The starting design was a nanobody of 116 residues with no reliably predicted way of sitting on its target, a bacterial family 28 glycosyl transferase. All structures and outcomes here were computed, and none was checked by experiment.

The target sequence: MIFVTVGTQLAFDRLIEAVDVWAGNNPGETVFAQIGPGQYKPKNCTFADFVPPDKANELIRTADLIISHAGMGSILTALKYQKPILVLPRKASLGEHRNEHQLATAKWLGRKPGVFVADEANDIATILSSRSQLKSGDGISEYAQPAFTDRLKDCIDLA

The starting nanobody: EVQLVESGGGLVQAGGSLRLFCAASGFTFGYAPVAWLRQAPGKRREWVALIIGESRTEYADSVKDRFTISRDNAKNTVSLQMNSLKPEDTAIYFCARIQDFRVDLWGQGTQVTVSS

Folding the sequences together gives this model.
């Protein structure tokens, strides 16, 4: 089962549509999507606008693959449960976010084993064509390097 | 609605202990970074503790070895155990979610008052 999430606050129709098109060409794959406030309703995936936190956690723990926006929380949670995660960063230039901070998240965390980054929506199908090669990494503890931790402290101090 | 709610504050004698809780509503913490900050009257808000993932923790020097941050994903909470409290620890304590190298969600805060 593949779990797709855009989080709960912002629409991400570009991601949902790309996954939906892929799922239509791969009917043997079971896909469930949390689409948030999105307007695009997938035709080839089951979906909900929102799932309760305990259900969302169970979906992540039982999924074979996570497909998500490039949110720090989603990536770190997938790494903790040793789940492979494919991310597409939101782009401020497309009105998907008010800034380009998800590109920074993808830069810092996309080099970690088990994190796969699509640069554009049409890269999703290409990456998924090698789905059997999407393997999890060793977990989250190796990703709490001093540089990453220092960057987080810096953002807290500026808050 | 997406929010953080702090609880567990109150009045305590110096040398005492309190445990603060931060509950997430409308979203799941998972293993996202979460921080505790505090603001004493007339002072800037200052960072106190940070948890990254399951168990990676960092502390400000002023609270190191006295405070412990932990997470309980079954209850969808992050907590701060505060031991050996001093009058200097008197402040409003806030939890904060960090997303994409920004604090993107704050709680309303809980008051901790340490009497001498």
């Amino acid at each position: 089962m593949i779990f797709v999430t855009v989080g709960t606050q912002l629409a991400f129709d570009r991601l949902i549509e790309a996954v939906d098109v892929w799922a239509g060409n791969n009917p043997g794959e079971t896909v469930f999507a949390q689409i948030g406030p999105g307007q695009y309703k997938p035709k080839n995936c089951t979906f909900a606008d929102f799932v309760p936190p305990d259900k969302a956690n169970e979906l992540i723990r039982t999924a074979d693959l996570i497909i998500s926006h490039a949110g720090m929380g989603s990536i770190l949670t997938a790494l903790k449960y040793q789940k492979p995660i494919l991310v597409l960063p939101r782009k401020a230039s497309l009105g998907e976010h008010r800034n380009e901070h998800q590109l920074a998240t993808a830069k810092w965390l996309g080099r970690k084993p088990g994190v796969f980054v699509a640069d554009e929506a049409n890269d999703i199908a290409t990456i998924l064509s090698s789905r059997s090669q999407l393997k999890s990494g060793d977990g989250i503890s190796e990703y709490a390097q001093p540089a990453f931790t220092d960057r987080l402290k810096d953002c807290i101090d500026l808050a | 609605e997406v929010q953080l709610v702090e609880s567990g504050g109150g009045l305590v004698q110096a040398g005492g202990s309190l445990r603060l809780f931060c509950a997430a509503s409308g979203f799941t913490f998972g293993y996202a970074p979460v921080a505790w900050l505090r603001q004493a009257p007339g002072k800037r808000r200052e960072w106190v503790a940070l948890i990254i993932g399951e168990s990676r923790t960092e502390y400000a020097d002023s609270v190191k070895d006295r405070f412990t941050i932990s997470r309980d994903n079954a209850k969808n909470t992050v907590s701060l155990q505060m031991n050996s409290l001093k009058p200097e620890d008197t402040a409003i304590y806030f939890c904060a979610r960090i997303q994409d190298f920004r604090v993107d969600l704050w709680g309303q805060g809980t008051q901790v008052t340490v009497s001498s």

Residues were numbered sequentially along each chain, not by an antibody scheme. Each variant was built on, and compared with, the best design so far, called the working design.

The first variant changed F to L at position 29 and Y to H at 31 in CDR1, and I to M at 52 in CDR2. Without a settled pose, the original residues had no contacts to assign. The set was computed to be neutral and was dropped. H31 lay against target K80 and Y81, its backbone hydrogen-bonded to T77. M52 met target F148, T149 and L152, while L29 found no consistent partner.

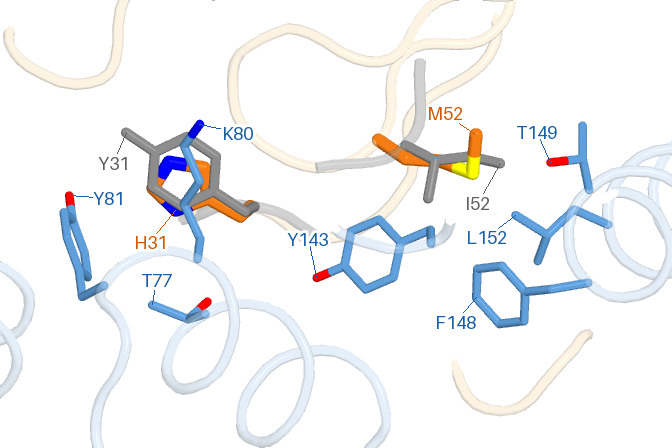
Y to H at 31 and I to M at 52 near target T77, K80, Y81, F148 and L152, with old side chains gray, new ones orange and target residues blue. Here and below, any dashes link polar atoms that lie close in one sampled model; a bond that most other predictions lack is treated as absent in the text.

Next, P to N at position 33 in CDR1 was paired with D to N at 100 in CDR3. The pair was computed to be unfavorable. The pose remained uncertain, so no contacts explained the loss.

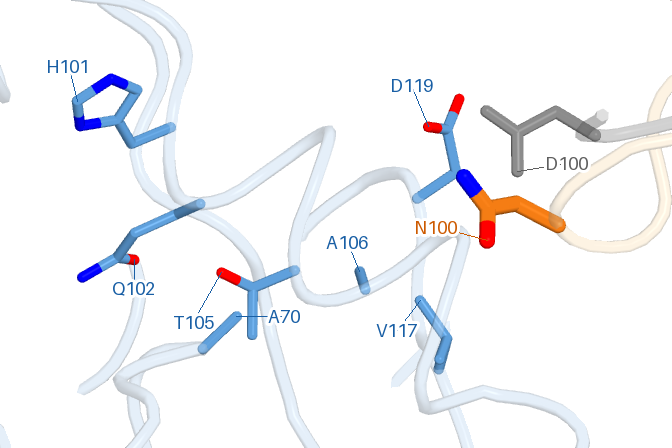
D to N at position 100, with target H101, Q102 and T105.

Still on the unplaced starting design, G went to Y at position 26 in CDR1. The prediction hardly moved. The new ring reached target F50, but the edit was not kept.

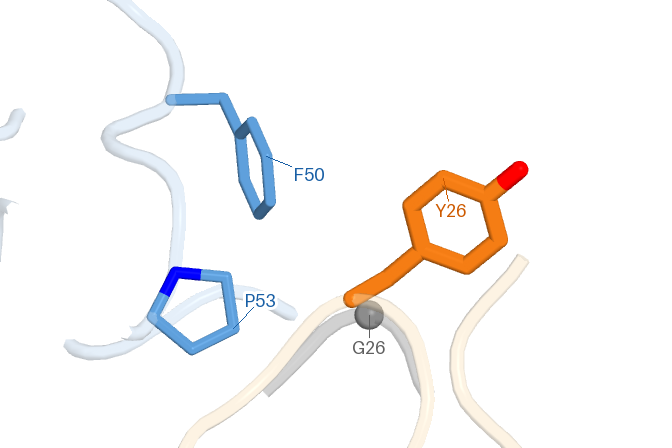
G to Y at position 26, beside target F50 and P53.

Another variant edited all three loops: Y to G at position 31, I to L at 52 and R to K at 97. Together they were computed to be unfavorable. No clear pose emerged, and no single edit could be blamed.

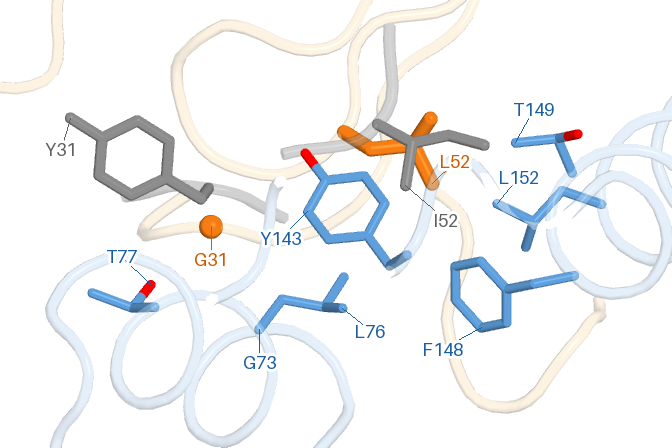
Y to G at 31 and I to L at 52, with target L76, T77, F148 and L152.

Then came R to E at position 102 in CDR3, where the arginine had no defined partner. This edit was computed to be favorable and entered the working design. The nanobody now had a pose, with E102 hydrogen-bonding to target N99 and H101. Target R98 lay nearby, so a negative side chain probably suited this patch better than a positive one.

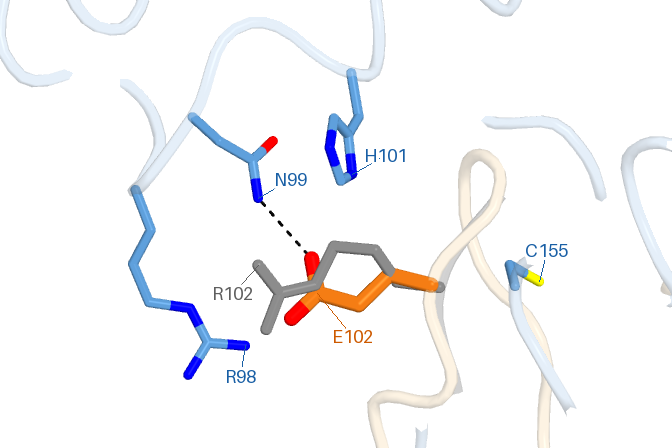
R to E at position 102, with target R98, N99 and H101.

In that pose, binder I52 rested against target T149 and L152. Changing I to V at position 52 made little computed difference, and isoleucine stayed. Valine touched target Y143 and L152, while binder E58 lost its packing against target T149, perhaps an even trade.

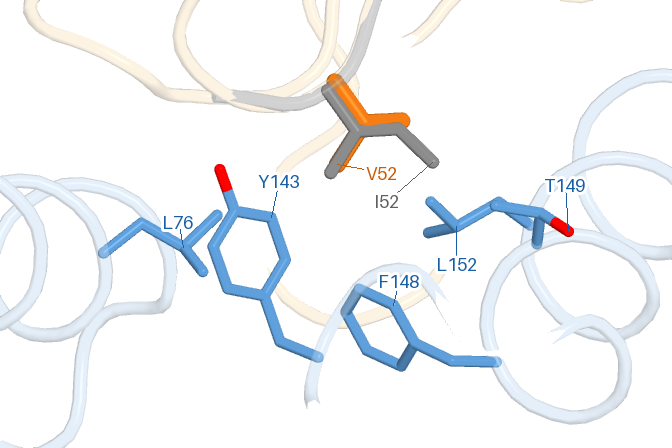
I to V at position 52, among target Y143, T149 and L152.

Y to F at position 31 removed the hydroxyl from a residue that touched target L76, T77, K80 and Y81. The computed effect was neutral, leaving the working design as it was. Phenylalanine kept all but L76, along with a backbone hydrogen bond to target T77, suggesting that the hydroxyl contributed little.

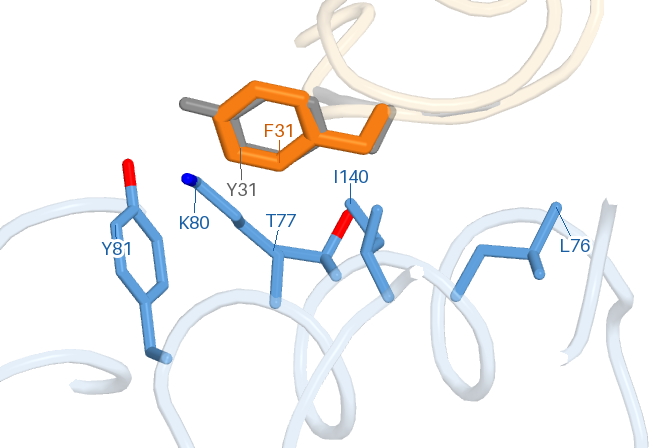
Y to F at position 31, with target L76, T77, K80 and Y81.

In CDR2, E to D at position 54 shortened a side chain that formed a salt bridge with target K80. Computed to be favorable, it was carried forward. Aspartate made the same bridge, so the contacts did not explain the gain, though a shorter chain may lose less freedom when held in place.

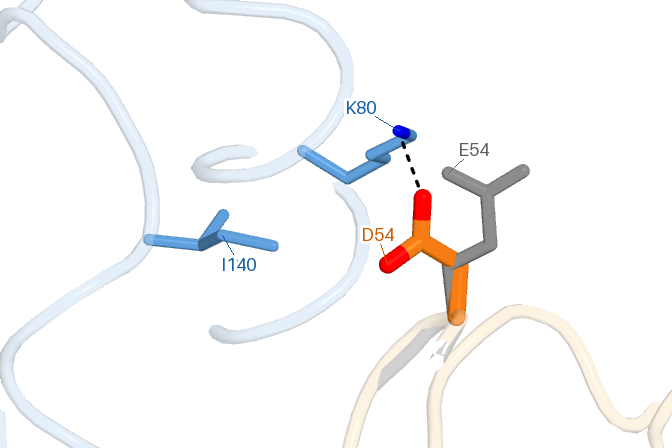
E to D at position 54, near target K80 and I140.

D to T at position 100 replaced a residue that touched target H101 and Q102 and hydrogen-bonded to H101, T105 and the M72 backbone. The variant came out level in the prediction and was set aside. Threonine kept the contacts with target H101 and Q102, and binder Q99 took over bonding to target M72, which may have offset the losses.

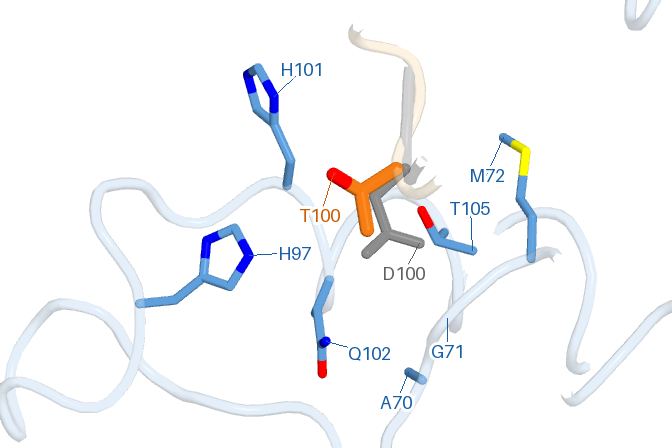
D to T at position 100, with target M72, H101, Q102 and T105.

Binder F101 sat among target M72, A104, W108, F148, R151 and L152. Changing F to E at position 101 was computed to be strongly unfavorable. The nanobody could no longer be placed reliably, probably because this largely nonpolar pocket suited a ring much better than a carboxylate, which is costly to strip of water.

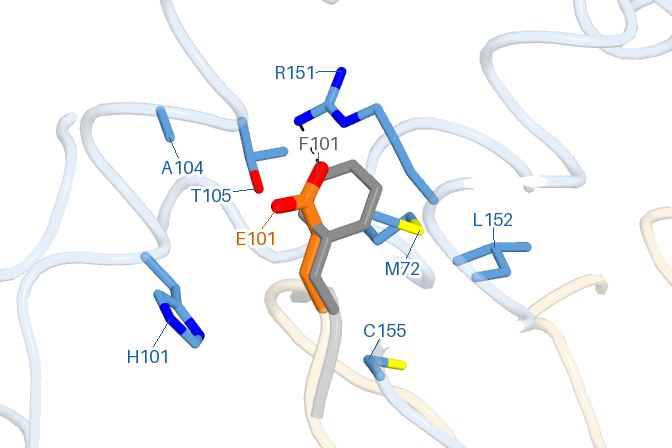
F to E at position 101, among target M72, A104, R151 and L152.

Back in CDR1, T to Y at position 28 enlarged a residue whose only partner was target P53, which it touched and hydrogen-bonded. The result was computed to be favorable, and the tyrosine was kept. It spread across target P53, A56, N57 and I60 and hydrogen-bonded to N57 and Y81. The ring likely covered helix surface beyond threonine's reach.

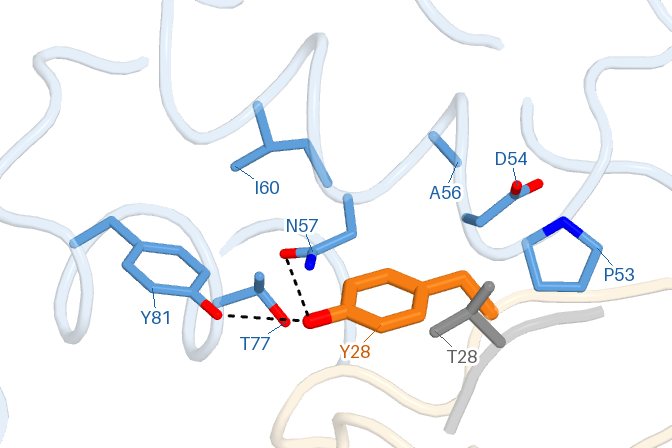
T to Y at position 28, with target P53, A56, N57, I60 and Y81.

The next variant combined R to I at position 56 in CDR2 with D to T at 100. R56 had touched target A144, and D100 had engaged target M72, H101, Q102 and T105. The combination was computed to be favorable, and both edits joined the working design. I56 contacted target Y143 as well as A144, while T100 lay against target H101 and Q102. Binder L50 and I52 also gained contacts with target L152 and F148, respectively. Better nonpolar packing around CDR2 was a plausible cause, since the threonine had earlier been neutral, but the isoleucine was never tried alone.

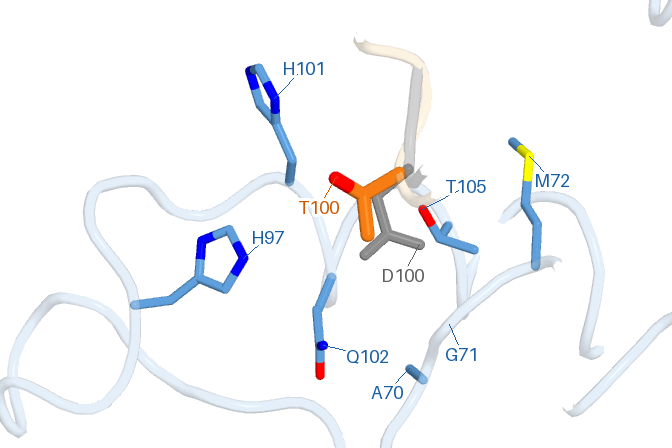
D to T at position 100, near target M72, H101, Q102 and T105.

Three edits then came together: Y to F at position 31, L to F at 50 and F to Y at 101. Y31 had touched target L76, T77, K80 and Y81, L50 had met target L152, and F101 had occupied its nonpolar pocket. This set was computed to be favorable and was adopted whole. F31 kept all but target L76, binder F50 met target T149 and K153, and Y101 lay against target H101, A104 and R151. The rest of CDR3 adjusted, with I98 reaching target L152 and T100 touching target M72 and hydrogen-bonding to T105. This variant alone could not apportion the credit.

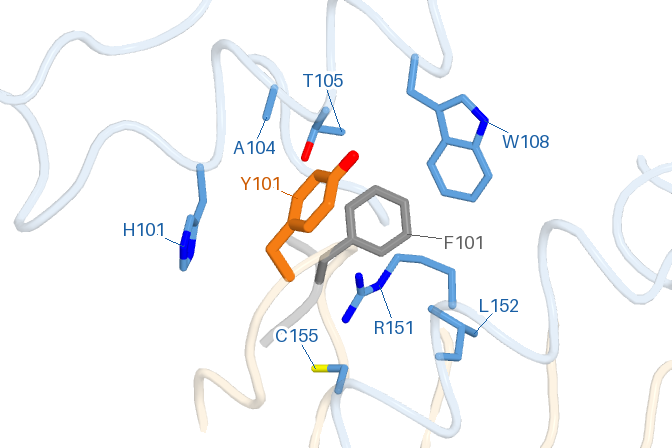
F to Y at position 101, with target H101, A104, W108 and R151.

By now binder E102 formed a salt bridge with target R98, hydrogen-bonded to N99 and touched H101. E to Y at position 102 was computed to be unfavorable, so glutamate remained. Tyrosine still touched target H101 and found a hydrogen bond to H97, but these apparently did not replace the charge pairing and the bond to N99.

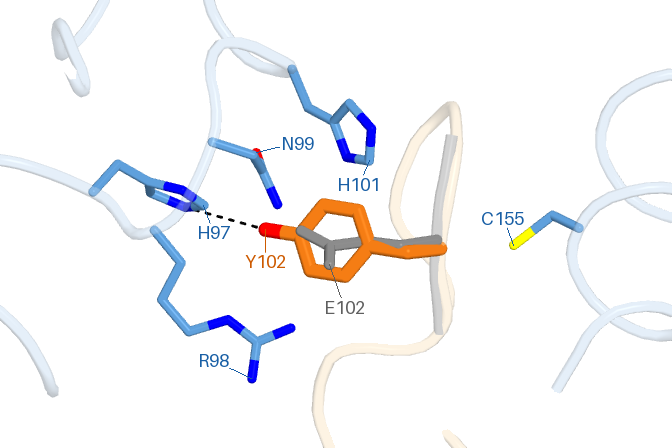
E to Y at position 102, beside target H97, R98, N99 and H101.

Q to F at position 99 in CDR3 replaced a glutamine that hydrogen-bonded to the backbone of target M72. The computed effect was unfavorable by a wide margin. The ring contacted target H69, G71, H97 and Q102, but the hydrogen bond was gone, I98 lost target L152, and T100 lost target M72 and W108. A bulky group unable to bond to that backbone probably displaced the loop.

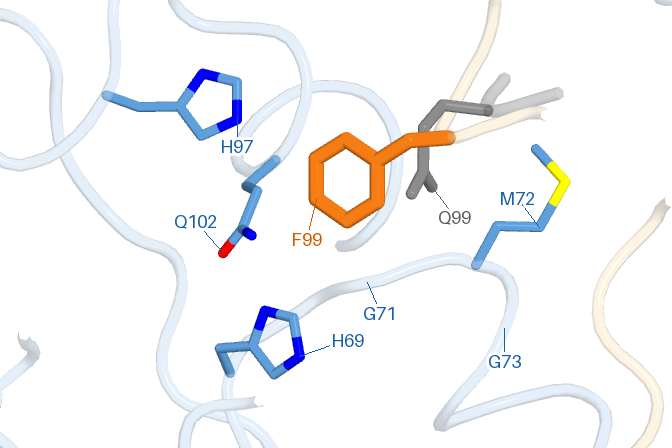
Q to F at position 99, with target H69, G71, M72, H97 and Q102.

In CDR2, G to R at position 53 put a long, charged side chain where glycine had only grazed target I140. It was computed to be highly unfavorable, and the pose became uncertain. Crowding, repulsion from target K80 or a backbone shape that required glycine could each have been responsible.

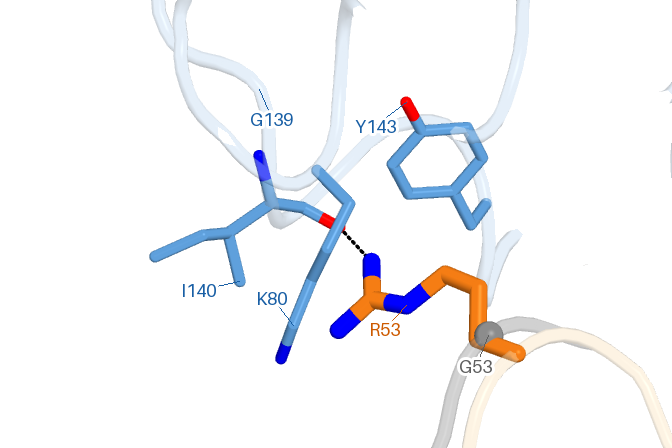
G to R at position 53, near target K80, I140 and Y143.

Y to F at position 101 took the hydroxyl off the ring lying against target H101, A104 and R151. This reversal was computed to be unfavorable, and tyrosine stayed. Phenylalanine returned to target M72, W108, F148, R151 and L152, but I98 lost target L152, and T100 lost target M72 and its bond to T105. Tyrosine therefore seemed to help in this background by sitting where its neighbors could also engage the target.

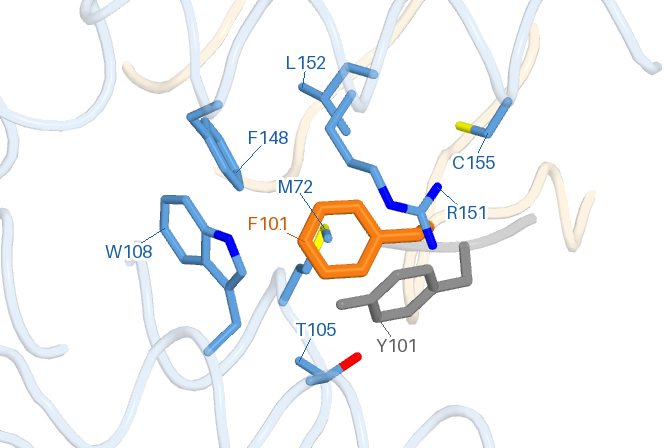
Y to F at position 101, among target M72, W108, F148, R151 and L152.

The best design overall was thus the working design that emerged from the joint edits at positions 31, 50 and 101. Its sequence: EVQLVESGGGLVQAGGSLRLFCAASGFYFGFAPVAWLRQAPGKRREWVAFIIGDSITEYADSVKDRFTISRDNAKNTVSLQMNSLKPEDTAIYFCARIQTYEVDLWGQGTQVTVSS

It carried T to Y at position 28, Y to F at 31, L to F at 50, E to D at 54, R to I at 56, D to T at 100, F to Y at 101 and R to E at 102. It was computed to be far more favorable than the start, with a confidently predicted interface. The framework took part too, with binder L37 and W47 against target I156, and binder V2 against target T8 and Q9.

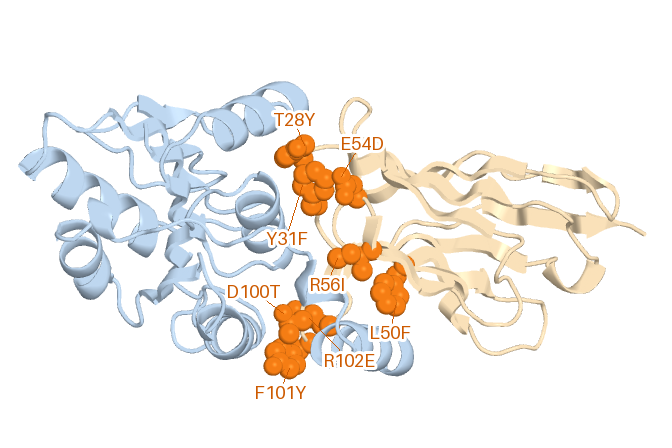
The final complex, with the target pale blue, the binder pale orange and side chains that differ from the start as orange spheres.

Against this target, the predictions favored a CDR3 whose residues worked together: an acid at 102 facing target R98 and N99, glutamine at 99 bonding to the target's M72 backbone, and an aromatic ring at 101, preferably tyrosine when threonine occupied 100. In CDR1 they favored tyrosine at 28 along the target helix from P53 to I60, and accepted either phenylalanine or tyrosine at 31. In CDR2 they favored a short acid at 54 beside target K80, with nonpolar side chains at 50, 52 and 56 covering the target stretch from I140 to K153. The edits to avoid were an acid at 101, a bulky ring at 99, arginine in place of glycine at 53, and loss of the negative charge at 102. Extra contacts at one position were a poor predicted bargain when neighboring residues lost theirs.